The target was the tRNA threonylcarbamoyladenosine biosynthesis protein TsaE.

Target sequence: MKYVVAKEKETSELASKFSKSIYLPLIVGITGPLGAGKTSFVRHFIKKYRESEKVKSPTFGLLEEYNYAEINIIHVDLYRIKKYEKNYIDFYNYHTEKSLFLIEWIDNDQKLMQNSDIIINIEILDENGSREFNLMGNSSRGKRVIENMKNDSI

Starting minibinder sequence: DPELERFVDEFQRIRNNGDDPKAMKKLRKEFKKVLKKKEKEAKKKGEKKPKYSLTVAIIAIYLPPS

Backbone model:
């Protein structure tokens, strides 16, 4: 399912549409070249739950966690995963049925990518900021989210 | 760790074959038992927490729908 966006407002609208279509828990991978807008999409998504939230790139820390009443968002960045420094975090304390993983550079871990529910690929269409978002269901759960988005007439 | 990798492989198999909630619930129970066992083993060696791959850690907290 493809969306063309040219402005930050359109990225915000897509993030809102996605947020309304998901159910939890969910594993979402985000792919695309450097500067394609992966972190911008994640930022817009998180801000749907708290507008004032300061979203930092987790590239150097591996992950950042955002906990709200309705959702626990785990923002992961696998850009540096090939450096053999794996920060194993005690995920026992994150045990919740409300967990959503947003994983940038998921294609750097093929096993994790194969076990994701949804892949969001972002392509750069031109230098002026146009992007193409391709949202693909990778599991039965992920395919259902995509069908929810297709059936959303609003 | 081959024991934990086997659970990740079984998780993938269940999801690729209809996502049976009973099979997933059983796998999750077994997976939690193995994680607790490995945590106890780490404690005996003076380690606070065992090290897991990122894939194992993510799958361990991922909950299937009821």
């Amino acid at each position: 399912m493809k969306y063309v966006v040219a402005k930050e407002k359109e990225t915000s609208e897509l993030a809102s549409k996605f947020s309304k279509s998901i159910y939890l828990p969910l594993i979402v991978g985000i792919t695309g070249p450097l500067g394609a807008g992966k972190t911008s999409f994640v930022r817009h998504f998180i801000k749907k739950y708290r507008e004032s939230e300061k979203v930092k790139s987790p590239t150097f820390g591996l992950l950042e966690e955002y906990n709200y009443a309705e959702i626990n968002i785990i923002h992961v960045d696998l850009y540096r995963i090939k450096k053999y420094e794996k920060n194993y975090i005690d995920f026992y304390n994150y045990h919740t049925e409300k967990s959503l993983f947003l994983i940038e550079w998921i294609d750097n871990d093929q096993k994790l990518m194969q076990n994701s529910d949804i892949i969001i690929n972002i392509e750069i269409l031109d230098e002026n900021g146009s992007r193409e978002f391709n949202l693909m269901g990778n599991s039965s759960r992920g395919k259902r989210v995509i069908e929810n988005m297709k059936n959303d007439s609003i | 760790d081959p024991e934990l990798e086997r659970f990740v492989d079984e998780f993938q198999r269940i999801r690729n074959n209809g996502d049976d909630p009973k099979a997933m619930k059983k796998l999750r129970k077994e997976f939690k038992k193995v994680l607790k066992k490995k945590e106890k083993e780490a404690k005996k060696k003076g380690e606070k927490k065992p090290k897991y791959s990122l894939t194992v850690a993510i799958i361990a907290i991922y909950l299937p729908p009821s």

All structures and outcomes below came from computed predictions, not from measurements.

Taken as a whole, the Asn16→Gln + Lys49→His + Tyr52→Phe + Ser66→Asn mutant was predicted to bind more tightly than its parent, the starting design. Two previously idle positions engaged: Gln16 hydrogen-bonded to the backbone of target Asn138, and His49 packed against and hydrogen-bonded to target Tyr88. These gains may have outweighed the contact with target Tyr92 that disappeared with the Tyr52 hydroxyl. Binder Asn66 made no lasting contact. This mutant became the parent.

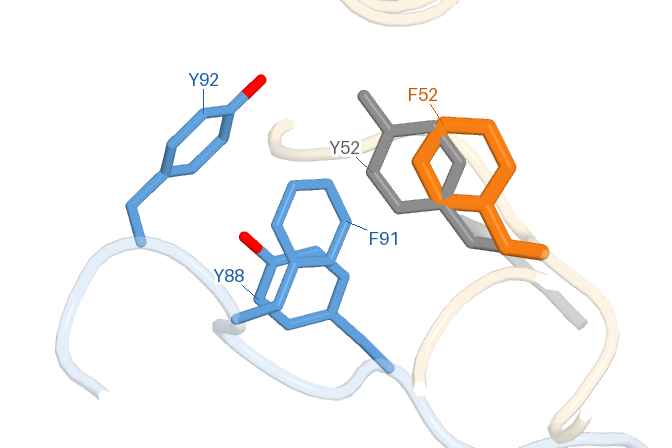
Tyr52→Phe near target Tyr88, Phe91 and Tyr92, with the old side chain gray, the new one orange and target residues blue. These views use one predicted model apiece and draw its polar contacts as dashes; some don't hold up in repeat predictions, and the text doesn't count them.

Asn17→Asp + Lys51→Glu + Pro64→Gly, compared with the parent, was predicted to enhance affinity. All three loop positions only grazed the target, so their own contacts did not explain the gain. Elsewhere, binder Phe11 now packed against target Ile27, and binder Ile61 against target Thr96. All three mutations were carried forward.

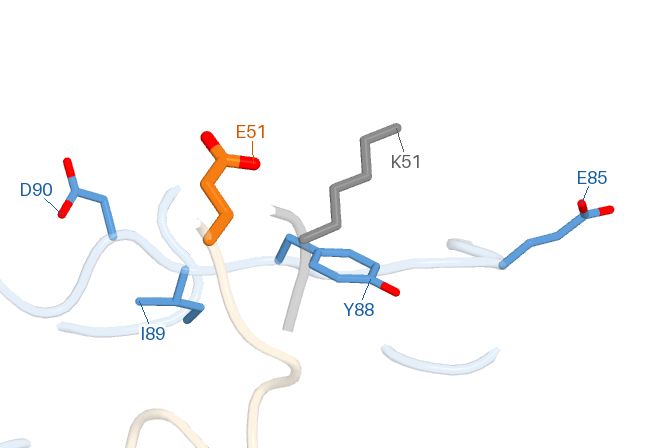
Lys51→Glu near target Glu85, Tyr88, Ile89 and Asp90.

With Asp19→Glu + Glu39→Tyr + Ile58→Met, the binder was expected to bind far less strongly. Asp19 had formed a salt bridge with target Arg141; the longer Glu19 lost it and lay near target Asp117, where like charges probably repelled. Tyr39 gave up a hydrogen bond to target Tyr92, while Met58 still met target Phe101 and Leu112. The parent was kept.

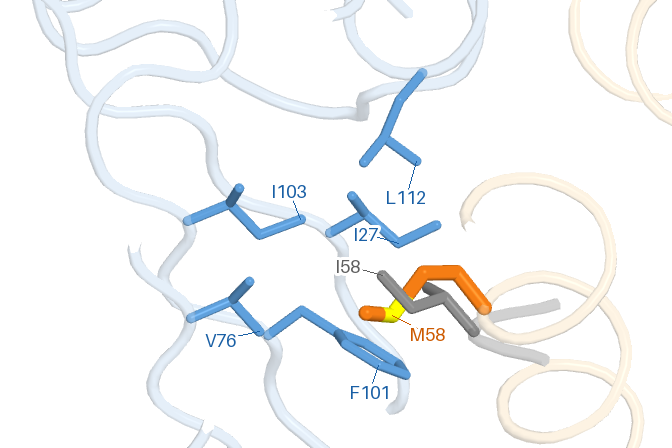
Ile58→Met among target Ile27, Phe101, Ile103 and Leu112.

Versus the parent, the Glu51→Arg + Phe52→Ile + Ser53→Val mutant was modelled as much the weaker binder and was dropped. The local contacts gave no clear reason: Arg51 and Val53 rested on target Tyr88, and Ile52 gained a backbone hydrogen bond to target Ile89. Binder Arg15, however, lost its backbone bonds to target Ser140, suggesting that the first helix had shifted.

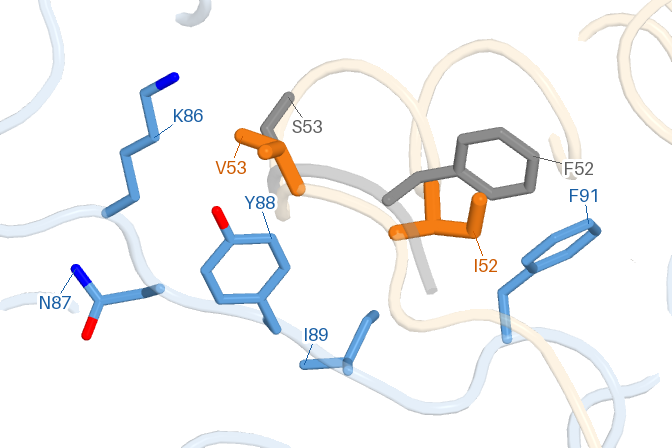
Phe52→Ile + Ser53→Val beside target Tyr88, Ile89 and Phe91.

Taken together, Phe31→Ile + Glu39→Gln + Glu51→Asp + Leu54→Phe gave much looser predicted binding, and the parent stood. Leu54 had nestled against target Leu62, Leu78 and Leu112. Phe54 reached additional hydrophobic residues, but its rigid ring may have fitted less well. Gln39 lost the hydrogen bond to target Tyr92, although Asp51 gained a salt bridge with target Lys86.

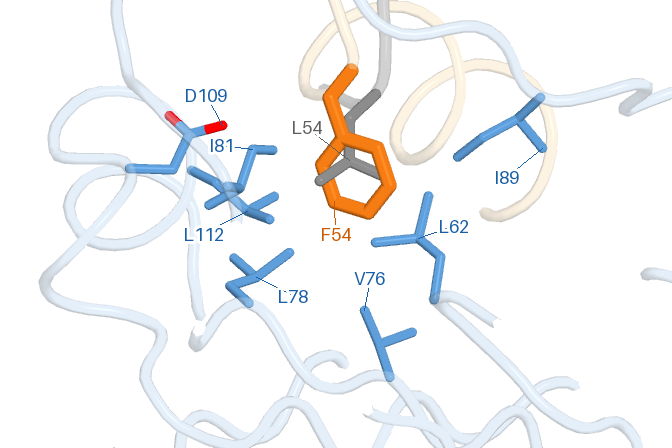
Leu54→Phe among target Leu62, Leu78, Ile81, Ile89 and Leu112.

Val8→Gly + Gln16→Arg + His49→Phe, compared with the parent, was predicted to reduce affinity sharply and was discarded. Gly8 removed the side chain that had packed against target Lys111, and glycine also tends to destabilize helices. Arg16 lost the hydrogen bond to target Asn138, while Phe49 merely brushed the target.

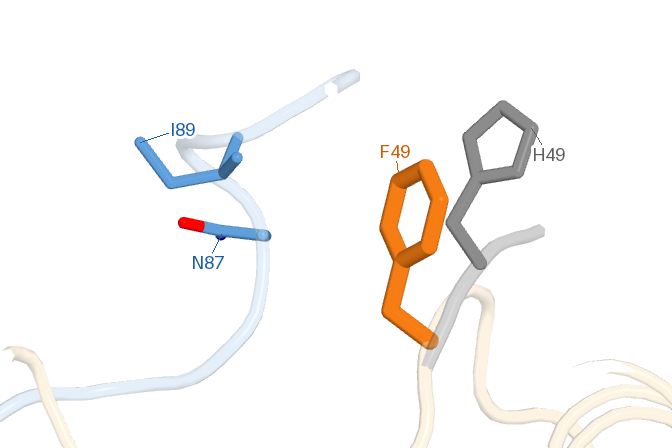
His49→Phe near target Asn87 and Ile89, with the old binder laid onto the new pose.

Carrying Gln12→Tyr + Arg15→Gln + Leu54→His + Ile58→Leu, the binder was expected to bind far less strongly. It could not be placed reliably on the target, so its contacts were unknown. Plausibly, it suffered from losing the charge that had paired Arg15 with target Asp117, or from bringing polar His54 to a patch of target leucines. The parent was retained.

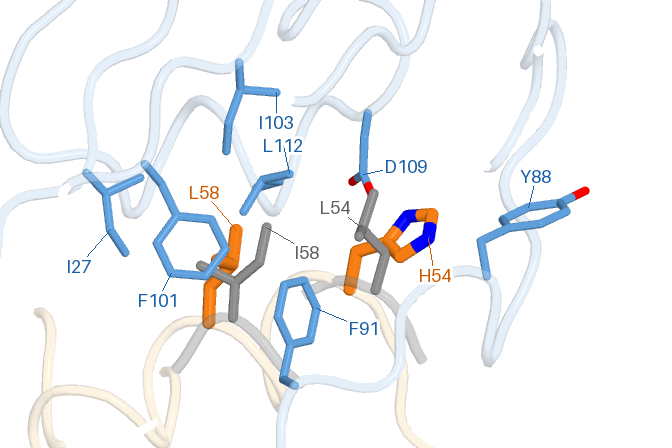
Leu54→His + Ile58→Leu with target Ile27, Phe91, Phe101 and Leu112.

Against the parent, the His49→Gln + Leu54→Tyr + Ala60→Leu + Gly64→Asp mutant was predicted to be by far the weaker binder and was set aside. Again, no dependable complex emerged. Binder Leu54 had already touched target leucines, and binder Ala60 target Phe91, so enlarging both may have crowded the interface.

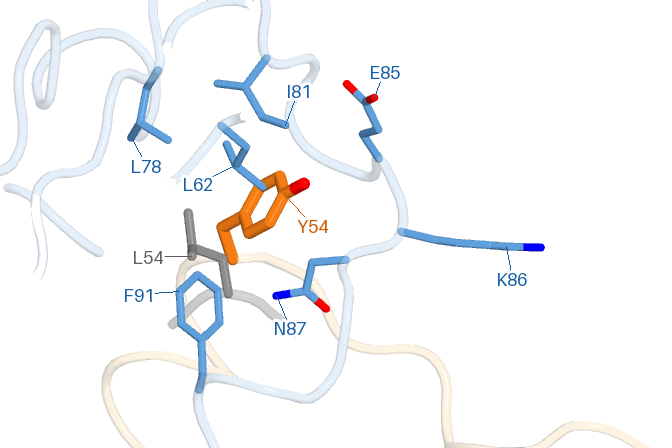
Leu54→Tyr with target Leu62, Leu78, Ile81 and Phe91.

As a set, Gln12→Thr + Arg15→Met + Glu51→Ile was computed to loosen binding greatly and was not kept. Thr12 still hydrogen-bonded to target Asn115, and Ile51 lay against target Tyr88. Uncharged Met15, however, lost arginine's salt bridge to target Asp117 and its hydrogen bonds. Binder Gln16 and Asp19 lost polar contacts too, suggesting that Arg15 supported a wider network.

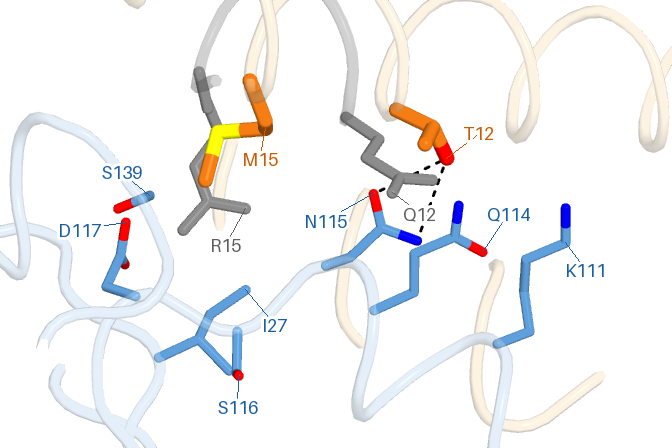
Arg15→Met + Gln12→Thr near target Gln114, Asn115, Asp117 and Ser139.

Gln16→Asp + His49→Lys + Glu51→Lys + Phe52→Tyr, compared with the parent, was predicted to reduce affinity greatly. Tyr52 recovered its hydrogen bond to target Tyr92, and both lysines lay against target tyrosines. Losses on the first helix perhaps mattered more: the shorter Asp16 no longer reached target Asn138, and binder Phe11 and Gln12 lost packing. The parent was unchanged.

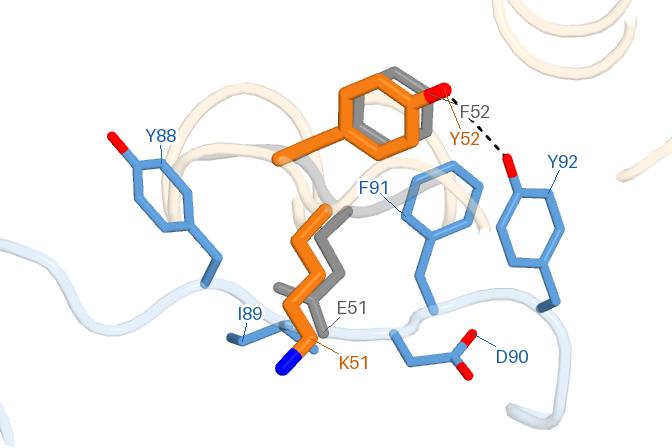
Phe52→Tyr + Glu51→Lys beside target Tyr88, Ile89, Phe91 and Tyr92.

With Val8→Gln + Gln12→Tyr + Ser53→Val, the binder was expected to bind much less strongly, and the parent remained. Tyr12 preserved the contacts of Gln12, and Val53 met target Tyr88, but Gln8 only skimmed target Lys111. Binder Arg15 and Gln16 lost hydrogen bonds to target Ser140 and Asn138, respectively, again suggesting a less well seated first helix.

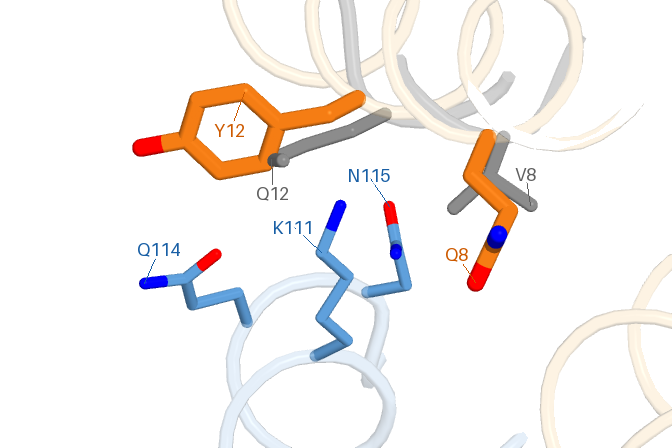
Gln12→Tyr + Val8→Gln near target Lys111, Gln114 and Asn115.

Versus the parent, the Glu5→Asp + Thr55→Val + Pro65→Leu mutant was modelled as the stronger binder. Val55 packed against target Lys111 and Leu112 as threonine had, and a methyl in place of a hydroxyl may have suited that surface. Removing Pro65 perhaps freed the tail, since binder Asn66 now met target Thr96 and hydrogen-bonded to the backbone of target Tyr94. Although Asp5 lost a salt bridge to target Lys111, this mutant became the parent.

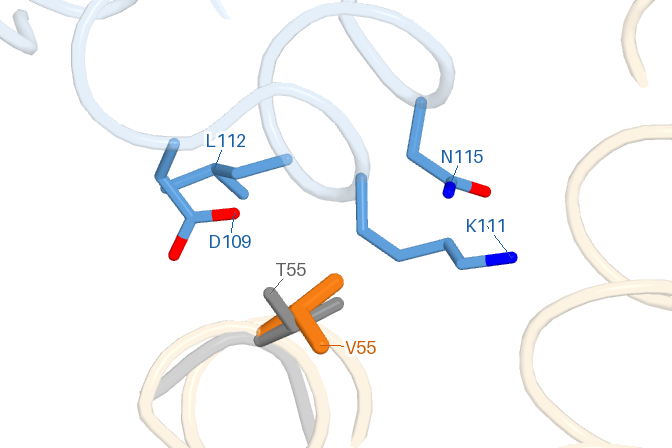
Thr55→Val near target Asp109, Lys111, Leu112 and Asn115.

Taken together, Ala57→Asp + Ile58→Tyr + Ile61→Tyr + Leu65→Val gave far looser predicted binding, with no reliable placement, and the mutant was dropped. Ala57 had faced target Ile89 and Phe91, and both isoleucines had met target Phe101. A charge and two bulky rings were probably too much for this hydrophobic surface.

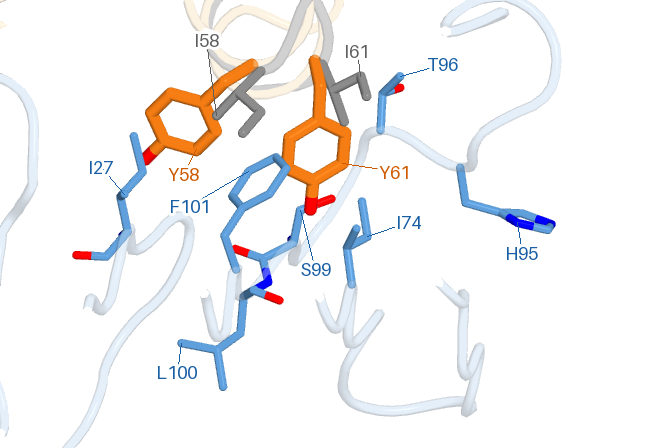
Ile61→Tyr + Ile58→Tyr near target Ile27, Ile74, Thr96 and Phe101, with the mutant laid onto the parent's pose.

Gln12→Leu + Arg15→Gln + Asp17→Glu + Asn66→Asp, compared with the parent, was predicted to reduce affinity steeply and was discarded. Leu12 and Glu17 changed the contacts little. Gln15 kept arginine's hydrogen bonds but offered target Asp117 a neutral partner instead of a salt bridge, while Asp66 let go of target Tyr94 and Thr96. Either loss could have contributed.

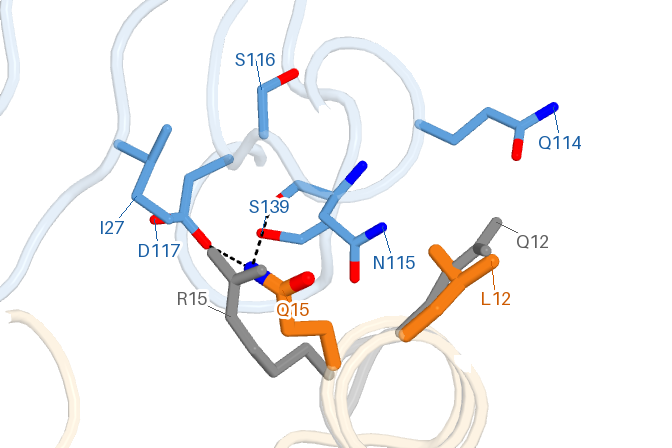
Arg15→Gln + Gln12→Leu near target Gln114, Asn115, Asp117 and Ser139.

Given Val8→Ile + Arg15→Thr + Ala57→Met + Leu65→Lys, the binder was expected to bind far less strongly. Thr15 retained the backbone bonds to target Ser140 but lost the side-chain links to target Asn115 and Asp117, and binder Asn66 detached. New packing by Met57 and Lys65 on target Tyr88 and Tyr92, respectively, apparently could not compensate. The parent was kept.

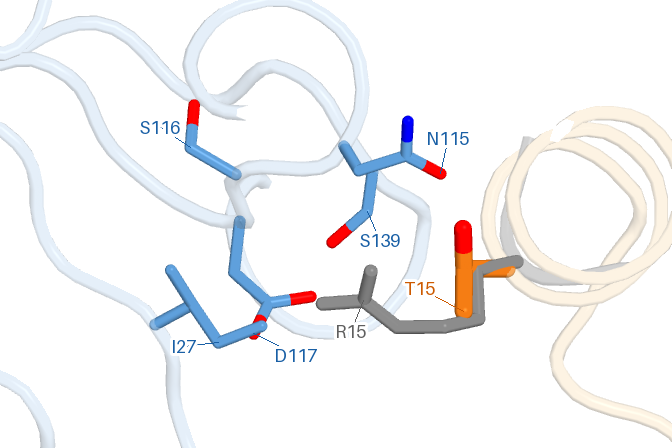
Arg15→Thr near target Ile27, Asn115, Asp117 and Ser139.

Versus the parent, the Glu39→Gln + Glu51→Ala + Ile58→Val + Leu65→Met mutant was predicted to be about an equally good binder. Gln39 held the hydrogen bond to target Tyr92, and Val58 still met target Ile27, Phe101 and Leu112. Ala51 traded a salt bridge with target Lys86 for packing against target Tyr88, and Met65 stayed peripheral. The parent was not replaced.

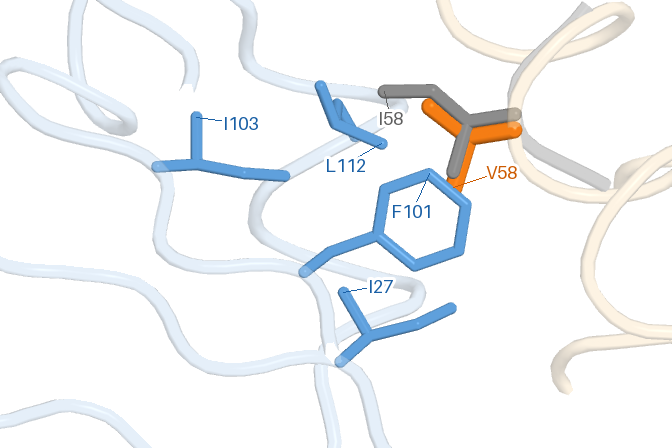
Ile58→Val among target Ile27, Phe101, Ile103 and Leu112.

The best design thus combined Glu5→Asp + Asn16→Gln + Asn17→Asp + Lys49→His + Lys51→Glu + Tyr52→Phe + Thr55→Val + Pro64→Gly + Pro65→Leu + Ser66→Asn. Its interface was modelled with confidence, and its predicted binding far exceeded that of the starting design.

Final sequence: DPELDRFVDEFQRIRQDGDDPKAMKKLRKEFKKVLKKKEKEAKKKGEKHPEFSLVVAIIAIYLGLN

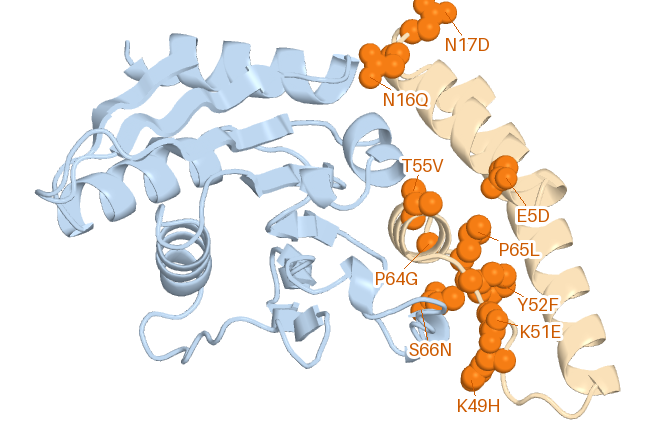
The final complex, with the target pale blue, the binder pale orange and side chains that differ from the start as orange spheres.

The predictions favored a binder with compact aliphatic side chains along its third helix: Leu54, Val55, Ala57, Ile58, Ala60 and Ile61 covered a hydrophobic target surface that included Ile27, Phe91, Phe101 and Leu112. Valine, branched like isoleucine, was tolerated at position 58. On the binder's first helix, they favored Val8 against target Lys111, positively charged Arg15 opposite target Asp117, and the Gln16 amide reaching target Asn138, with the short, acidic Asp19 just beyond it pairing with target Arg141. Hydrogen-bonding side chains at binder positions 39, 49 and 66 held the target loop from Tyr88 to Thr96.

The predictions disfavored every mutant that replaced binder Arg15 or Val8, put a ring at position 54, or enlarged Ala57 or Ala60, and extra loop contacts did not rescue mutants whose first helix lost its bonds to target Ser140. Because mutations always came in groups, these preferences were inferred from recurring patterns rather than isolated effects.